Interviewer: This site mixes exposed backbone, which needs hydrogen-bond partners, with greasy patches bordered by charges. How does a small protein satisfy all three? The target is an Asp23/Gls24 family envelope stress response protein from Actinomycetota, possibly a single domain of it.

Target sequence: MADVVQGTVTIANDVLCDIAGFVALECYGVVGMASPSLRDGVAQLLSRDKLRKGVAVTNVDERKIQVGLYIVIEHGTNLAEVSRNLTDRVKYALTHDADVQVASVDVHVQGIKVRK

Starting minibinder, 94 residues: SPNPTPVRPDMKFLIALLRQLGIRVVRGEPLEVVYPILFRDPEGLVVIITITVADGRITFRFDPESPEAEELARELREEFEGAAARILDELRRQ

Co-folded model of the target and the binder:
Amino acid sequence: MADVVQGTVTIANDVLCDIAGFVALECYGVVGMASPSLRDGVAQLLSRDKLRKGVAVTNVDERKIQVGLYIVIEHGTNLAEVSRNLTDRVKYALTHDADVQVASVDVHVQGIKVRK
Amino acid sequence: SPNPTPVRPDMKFLIALLRQLGIRVVRGEPLEVVYPILFRDPEGLVVIITITVADGRITFRFDPESPEAEELARELREEFEGAAARILDELRRQ
Repeated sequence: MADVVQGTVTIANDVLCDIAGFVALECYGVVGMASPSLRDGVAQLLSRDKLRKGVAVTNVDERKIQVGLYIVIEHGTNLAEVSRNLTDRVKYALTHDADVQVASVDVHVQGIKVRK
Repeated sequence: SPNPTPVRPDMKFLIALLRQLGIRVVRGEPLEVVYPILFRDPEGLVVIITITVADGRITFRFDPESPEAEELARELREEFEGAAARILDELRRQ
């Protein structure tokens, strides 16, 4: 009966940002995460230990967040389909794994890359 | 405990996070992060769980916020480290 510890967890938004970044990199058409600010008008891909810099998480209240994703998309992919799939998968991961409500996921395309 | 019990919903996040970190570590991806996580039991006792990934290793700390939380910290350590060992073992077999 009491062999499982009961309680609640509180996490820093940086953890949520990293989860969102990890999930985004697995999505079709997403080349990588990028910073919200452009350097010389060019999107720079973030390394895997800095993925959170391409994710903006804002608390709406104690258990509800708004998420912004800043990505580089693969040339020749359907932007609307990529964004829809990305939004769905990030929202699922955060609600299912982190037990938070997601008010919105906003996708910002910072650049397009041709993969040969 | 020899009989596995279901992870409670509030522990579900920690297990999922650990799995994601474990995947990166097993793949040999360079990853250096520190995640402080606050755990609060129904009586209001608090333990800070710190997950550190560095040098290809995942390590844990369980810091009770007060002397009254020391038993809770030991219980969390046993449960979480046991779950972590099972997850890493699974990932290495894949």

Designer: It begins by laying its second strand along the target's Thr8 to Thr10, with its first helix over the neighbouring hydrophobic surface. All structures and binding outcomes here are computed predictions, not measurements.

Interviewer: What does R24V+Y35L do?

Designer: It ranks far worse than the start, our baseline. Binder Arg24 originally lies against target Phe22, while Tyr35 contacts target Val15 and hydrogen-bonds to Asp18. The variant yields no reliable arrangement, so either loss could matter.

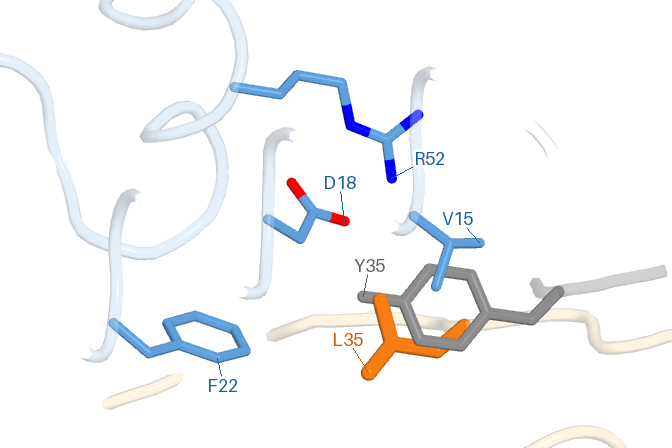
Y35L near target Val15, Asp18 and Phe22, with the old side chain gray, the new one orange and target residues blue. Throughout, dashed lines are the polar contacts of just the one model drawn; some don't hold up in repeat predictions, and the text doesn't count them.

Interviewer: And K12L?

Designer: The ranking is essentially unchanged. This helix position merely grazes the target, at His96 before and Asp97 after, so leucine probably finds little to bury.

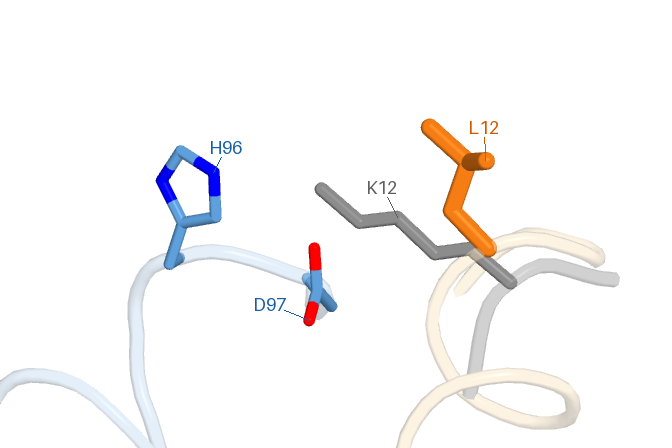
K12L beside target His96 and Asp97.

Interviewer: What about L31V?

Designer: Predicted binding stays about level. The shorter loop residue loses target Phe22, suggesting that this contact is dispensable.

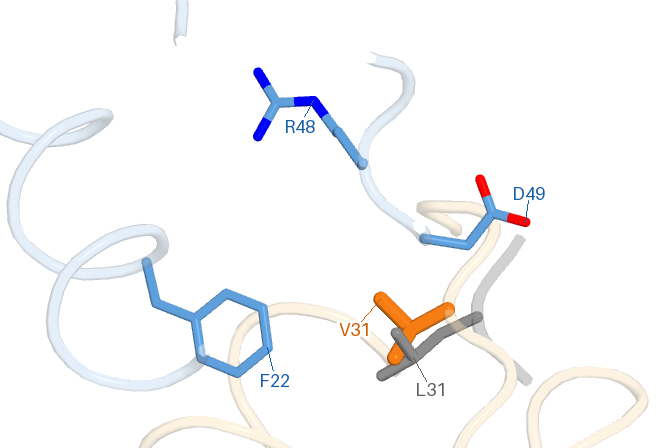
L31V with target Phe22, Arg48 and Asp49.

Interviewer: How does P4T+E75R fare?

Designer: It is predicted to bind far more tightly and becomes the baseline. In the first strand, Thr4 meets target Thr10 and Ile11, where proline had no lasting contact. Binder Asn3 and Thr5 gain backbone hydrogen bonds with target Asn13 and Ile11. In the second helix, Arg75 contacts target Val5 more fully than glutamate did. Removing proline plausibly helps the strand pair, though neither edit is tested alone.

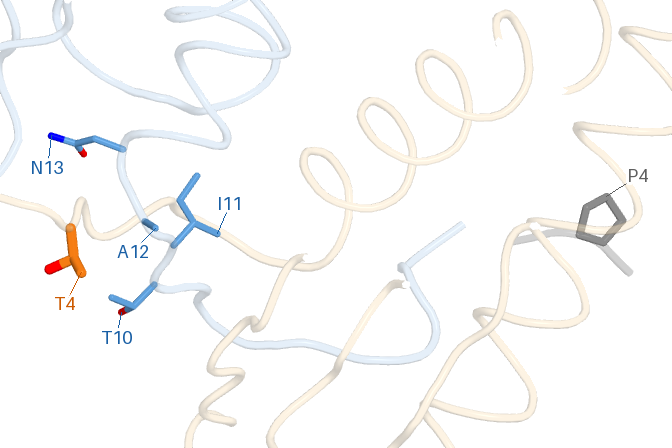
P4T beside target Thr10 to Asn13, with the old binder overlaid on the new pose.

Interviewer: What happens with V33E?

Designer: It ranks worse. Valine in the second strand only skims target Asp18 and Arg52. Glutamate forms a salt bridge with Arg52 but approaches the negative Asp18, and that repulsion may outweigh the gain.

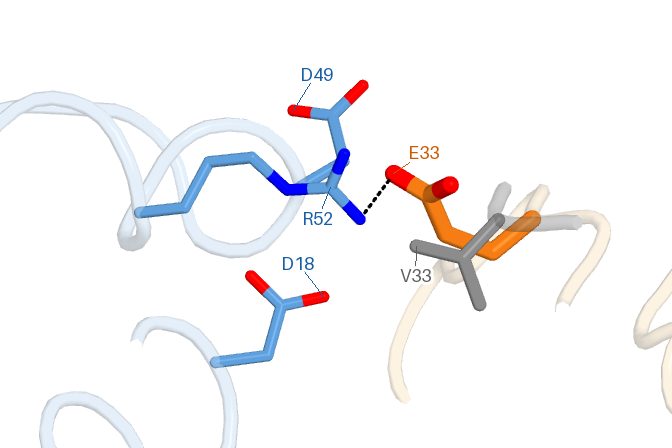
V33E among target Asp18, Asp49 and Arg52.

Interviewer: And P9I+A16I?

Designer: The pair is predicted to weaken binding. Loop residue Pro9 hardly engaged the target, whereas Ile9 reaches Val9, Ile11 and Val100. However, Ile16 gives up alanine's contact with target Asp97, and binder Thr5 loses its hydrogen bonds to Ile11 and Asn13. The new packing may come at the expense of strand pairing.

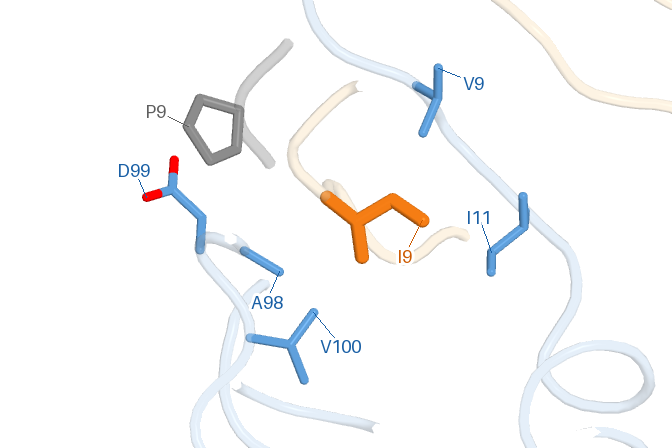
P9I near target Val9, Ile11 and Val100, with the old binder overlaid on the new pose.

Interviewer: Where does T4L+R24M land?

Designer: It ranks worse than the baseline. Leu4 keeps target Thr10 but trades Ile11 for Ala12. Met24 still touches target Phe22, without arginine's hydrogen bond to that backbone or its salt bridge to Glu26. Those polar losses are a plausible cause, though the strand edit may contribute.

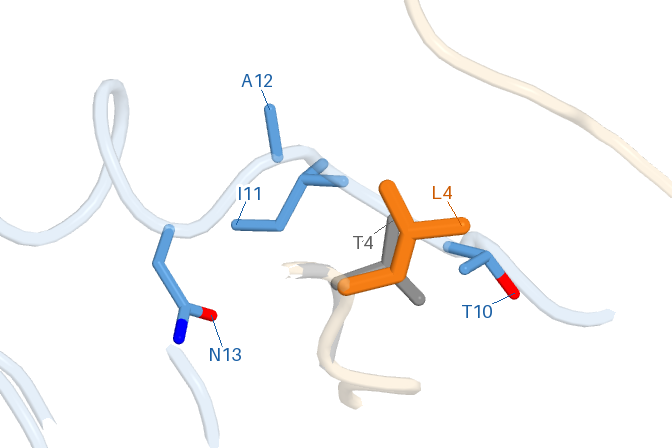
T4L alongside target Thr10, Ile11 and Ala12.

Interviewer: What about E29Q+V33H?

Designer: That variant is predicted to bind much more weakly. His33 gains a hydrogen bond to target Arg52, but neutral Gln29 loses the loop's salt bridge to target Arg48. The new bond apparently cannot compensate, and histidine may carry its own cost.

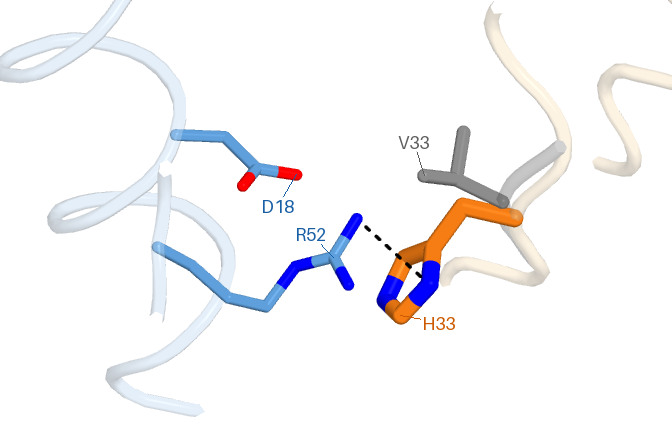
V33H beside target Asp18 and Arg52.

Interviewer: And D10A+F13A?

Designer: It ranks far worse. From the first helix, Phe13 reaches target Ile11, Ile19, Asp97 and Ala98, while alanine only brushes that patch. Ala10 touches target Thr8 and Val9 but loses a backbone bond to Gly7. I suspect the cavity left by the ring, although the edits are not separated.

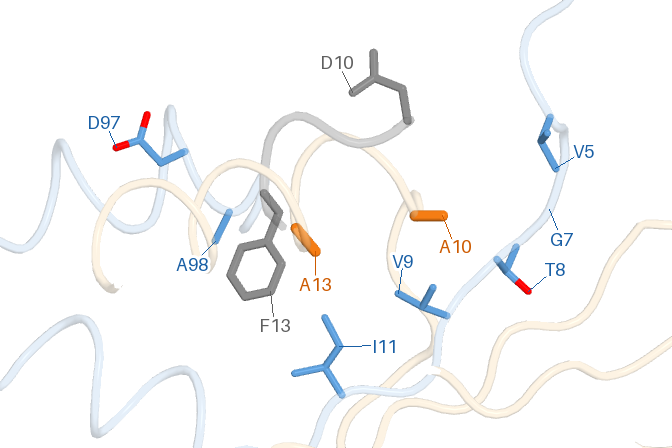
F13A and D10A with target Gly7, Val9, Ile11 and Ala98.

Interviewer: What comes of T5L+R24P?

Designer: Predicted binding weakens. Leu5 retains the backbone bond to target Ile11 but lacks the hydroxyl for hydrogen bonds to Asn13 and Asn59. Pro24 abandons target Phe22 and Glu26 for Arg48, and proline may also disturb the helix.

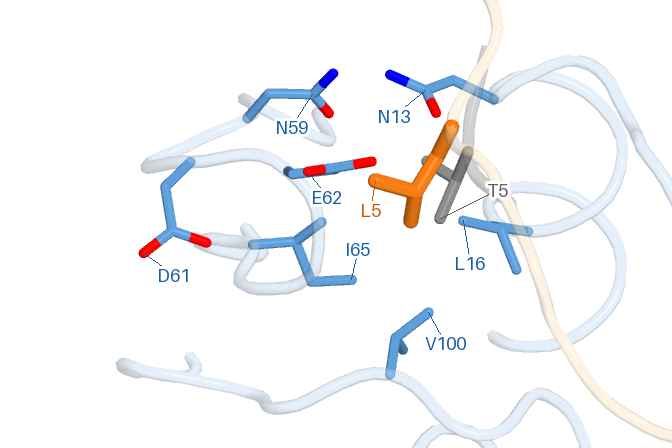
T5L among target Asn13, Leu16, Asn59 and Ile65.

Interviewer: How about M11V+L38Q?

Designer: It ranks about the same, so the baseline stays. Helix position 11 swaps a glancing contact with target Val5 for contact with Val4. Strand position 38 bonds to target Thr10 through its backbone, which glutamine can do too.

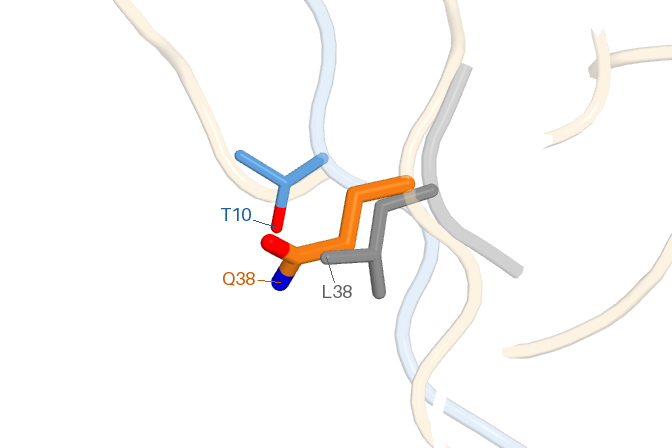
L38Q opposite target Thr10.

Interviewer: And T5L+L38R?

Designer: This combination ranks far worse. Arg38 preserves the bond to target Thr10, but binder positions 3, 5 and 7 lose their backbone pairing. Leu5 kept its own backbone bond in the earlier variant, so leucine alone doesn't explain the strand coming loose.

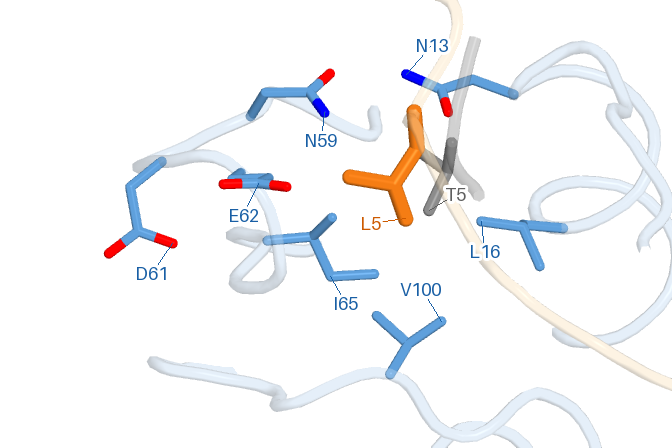
T5L with target Asn13, Leu16, Asn59 and Val100.

Interviewer: What does A16Y do?

Designer: It is predicted to strengthen binding and is carried forward. Tyrosine keeps alanine's contact with target Asp97 and extends to Ile19. Its long, flat side chain probably covers this edge of the hydrophobic patch. Branched isoleucine lost Asp97 in the earlier pair, so shape may matter alongside size.

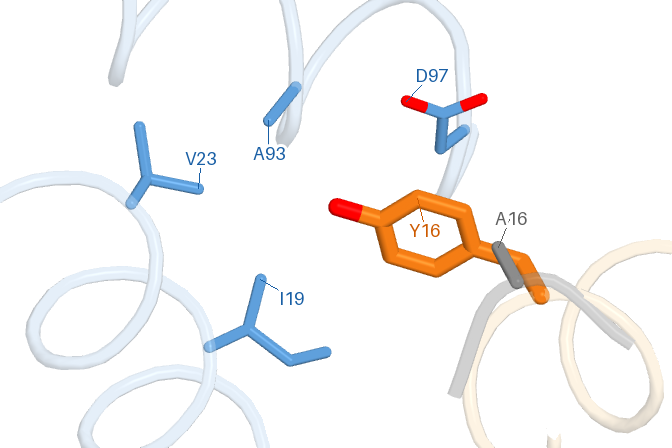
A16Y near target Ile19, Val23, Ala93 and Asp97.

Interviewer: And P6E?

Designer: The ranking hardly moves. Proline in the first strand rests against target Glu62. Glutamate gains a backbone bond there and touches target Thr8, but brings like charges together, so the effects may cancel.

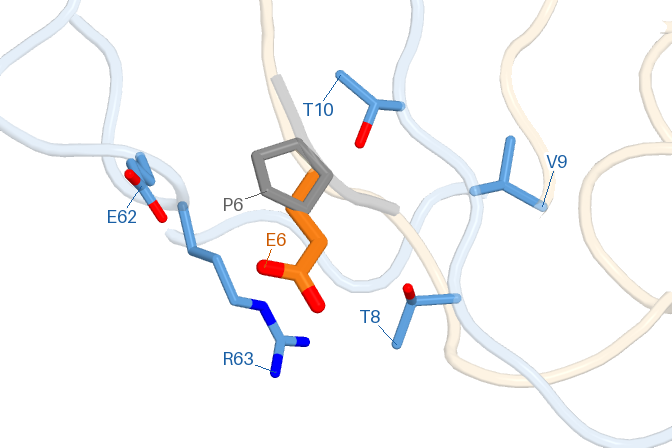
P6E beside target Thr8, Glu62 and Arg63.

Interviewer: How does P9N+D10G compare?

Designer: It ranks better and becomes the baseline. Both old residues made only marginal contact in the preceding baseline. Now Asn9 lies against target Asp99 with a hydrogen bond involving backbone, and Gly10 pairs with the backbone of target Gly7. Greater freedom where the loop enters the helix may allow this fit, but the credit belongs to the pair.

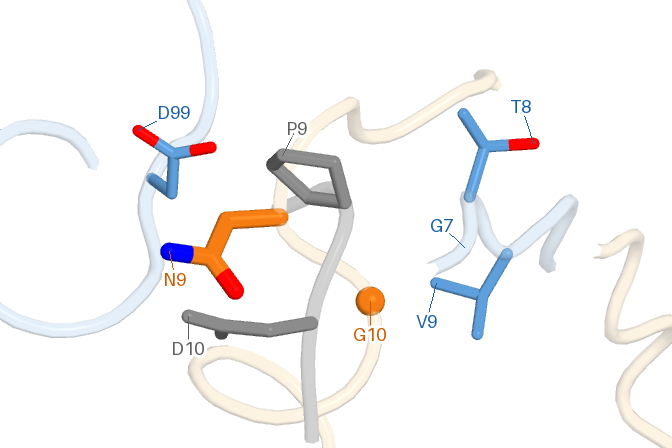
D10G and P9N with target Gly7, Thr8, Val9 and Asp99.

Interviewer: What about F39T?

Designer: It is predicted to weaken binding greatly. Phe39, in the second strand, spans target Val5, Gln6, Gly7 and Val9. Threonine instead hydrogen-bonds to the backbone of target Thr8, the binder shifts, and its Asn3 loses target Asn13. The ring probably helps hold the whole arrangement in place.

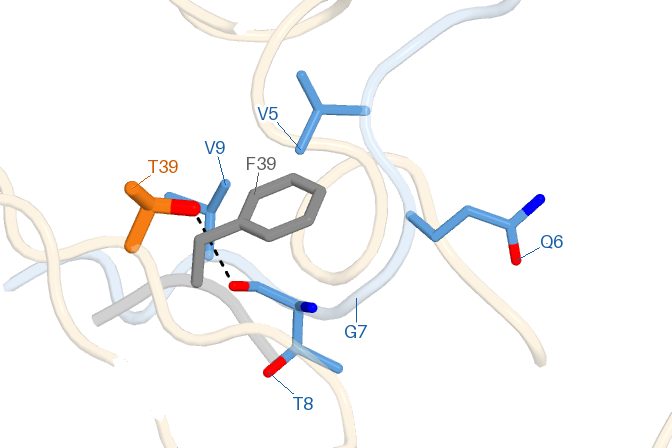
F39T alongside target Val5 to Val9.

Interviewer: Which design is best overall?

Designer: The one carrying P4T+P9N+D10G+A16Y+E75R. It ranks far better than the start, and its interface is predicted with confidence.

Final sequence: SPNTTPVRNGMKFLIYLLRQLGIRVVRGEPLEVVYPILFRDPEGLVVIITITVADGRITFRFDPESPEAEELARRLREEFEGAAARILDELRRQ

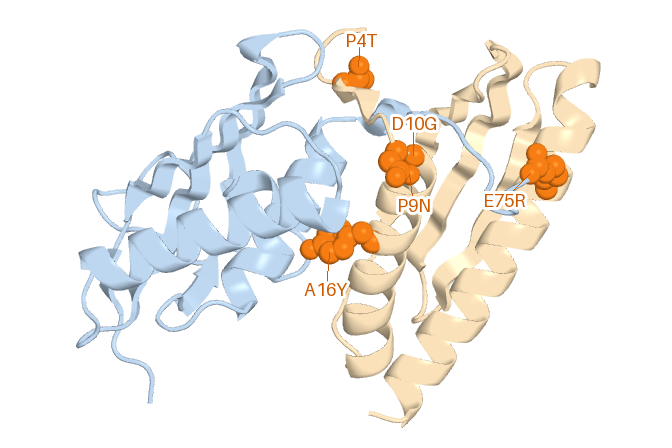
The final complex, with the target pale blue, the binder pale orange and side chains that differ from the start as orange spheres.

Interviewer: So what does this target want from a binder?

Designer: The predictions favor backbone pairing on both sides of the target's Thr8 to Asn13 stretch, through binder positions 3, 5 and 7 on one side and 38 and 40 on the other. Threonines at 4 and 5 suit the first strand, followed by Asn9 and Gly10 at the turn into the helix, though that evidence comes from paired edits.

They also favor aromatic side chains at binder positions 13, 16, 35 and 39, with Tyr16 and Phe39 supported by single edits. At the rim, they favor complementary charges: binder Arg24 facing target Glu26, and binder Glu29 facing target Arg48. They argue against shrinking those rings, neutralizing those charges, placing an acid beside target Asp18, or adding hydrophobic contact at the cost of strand pairing.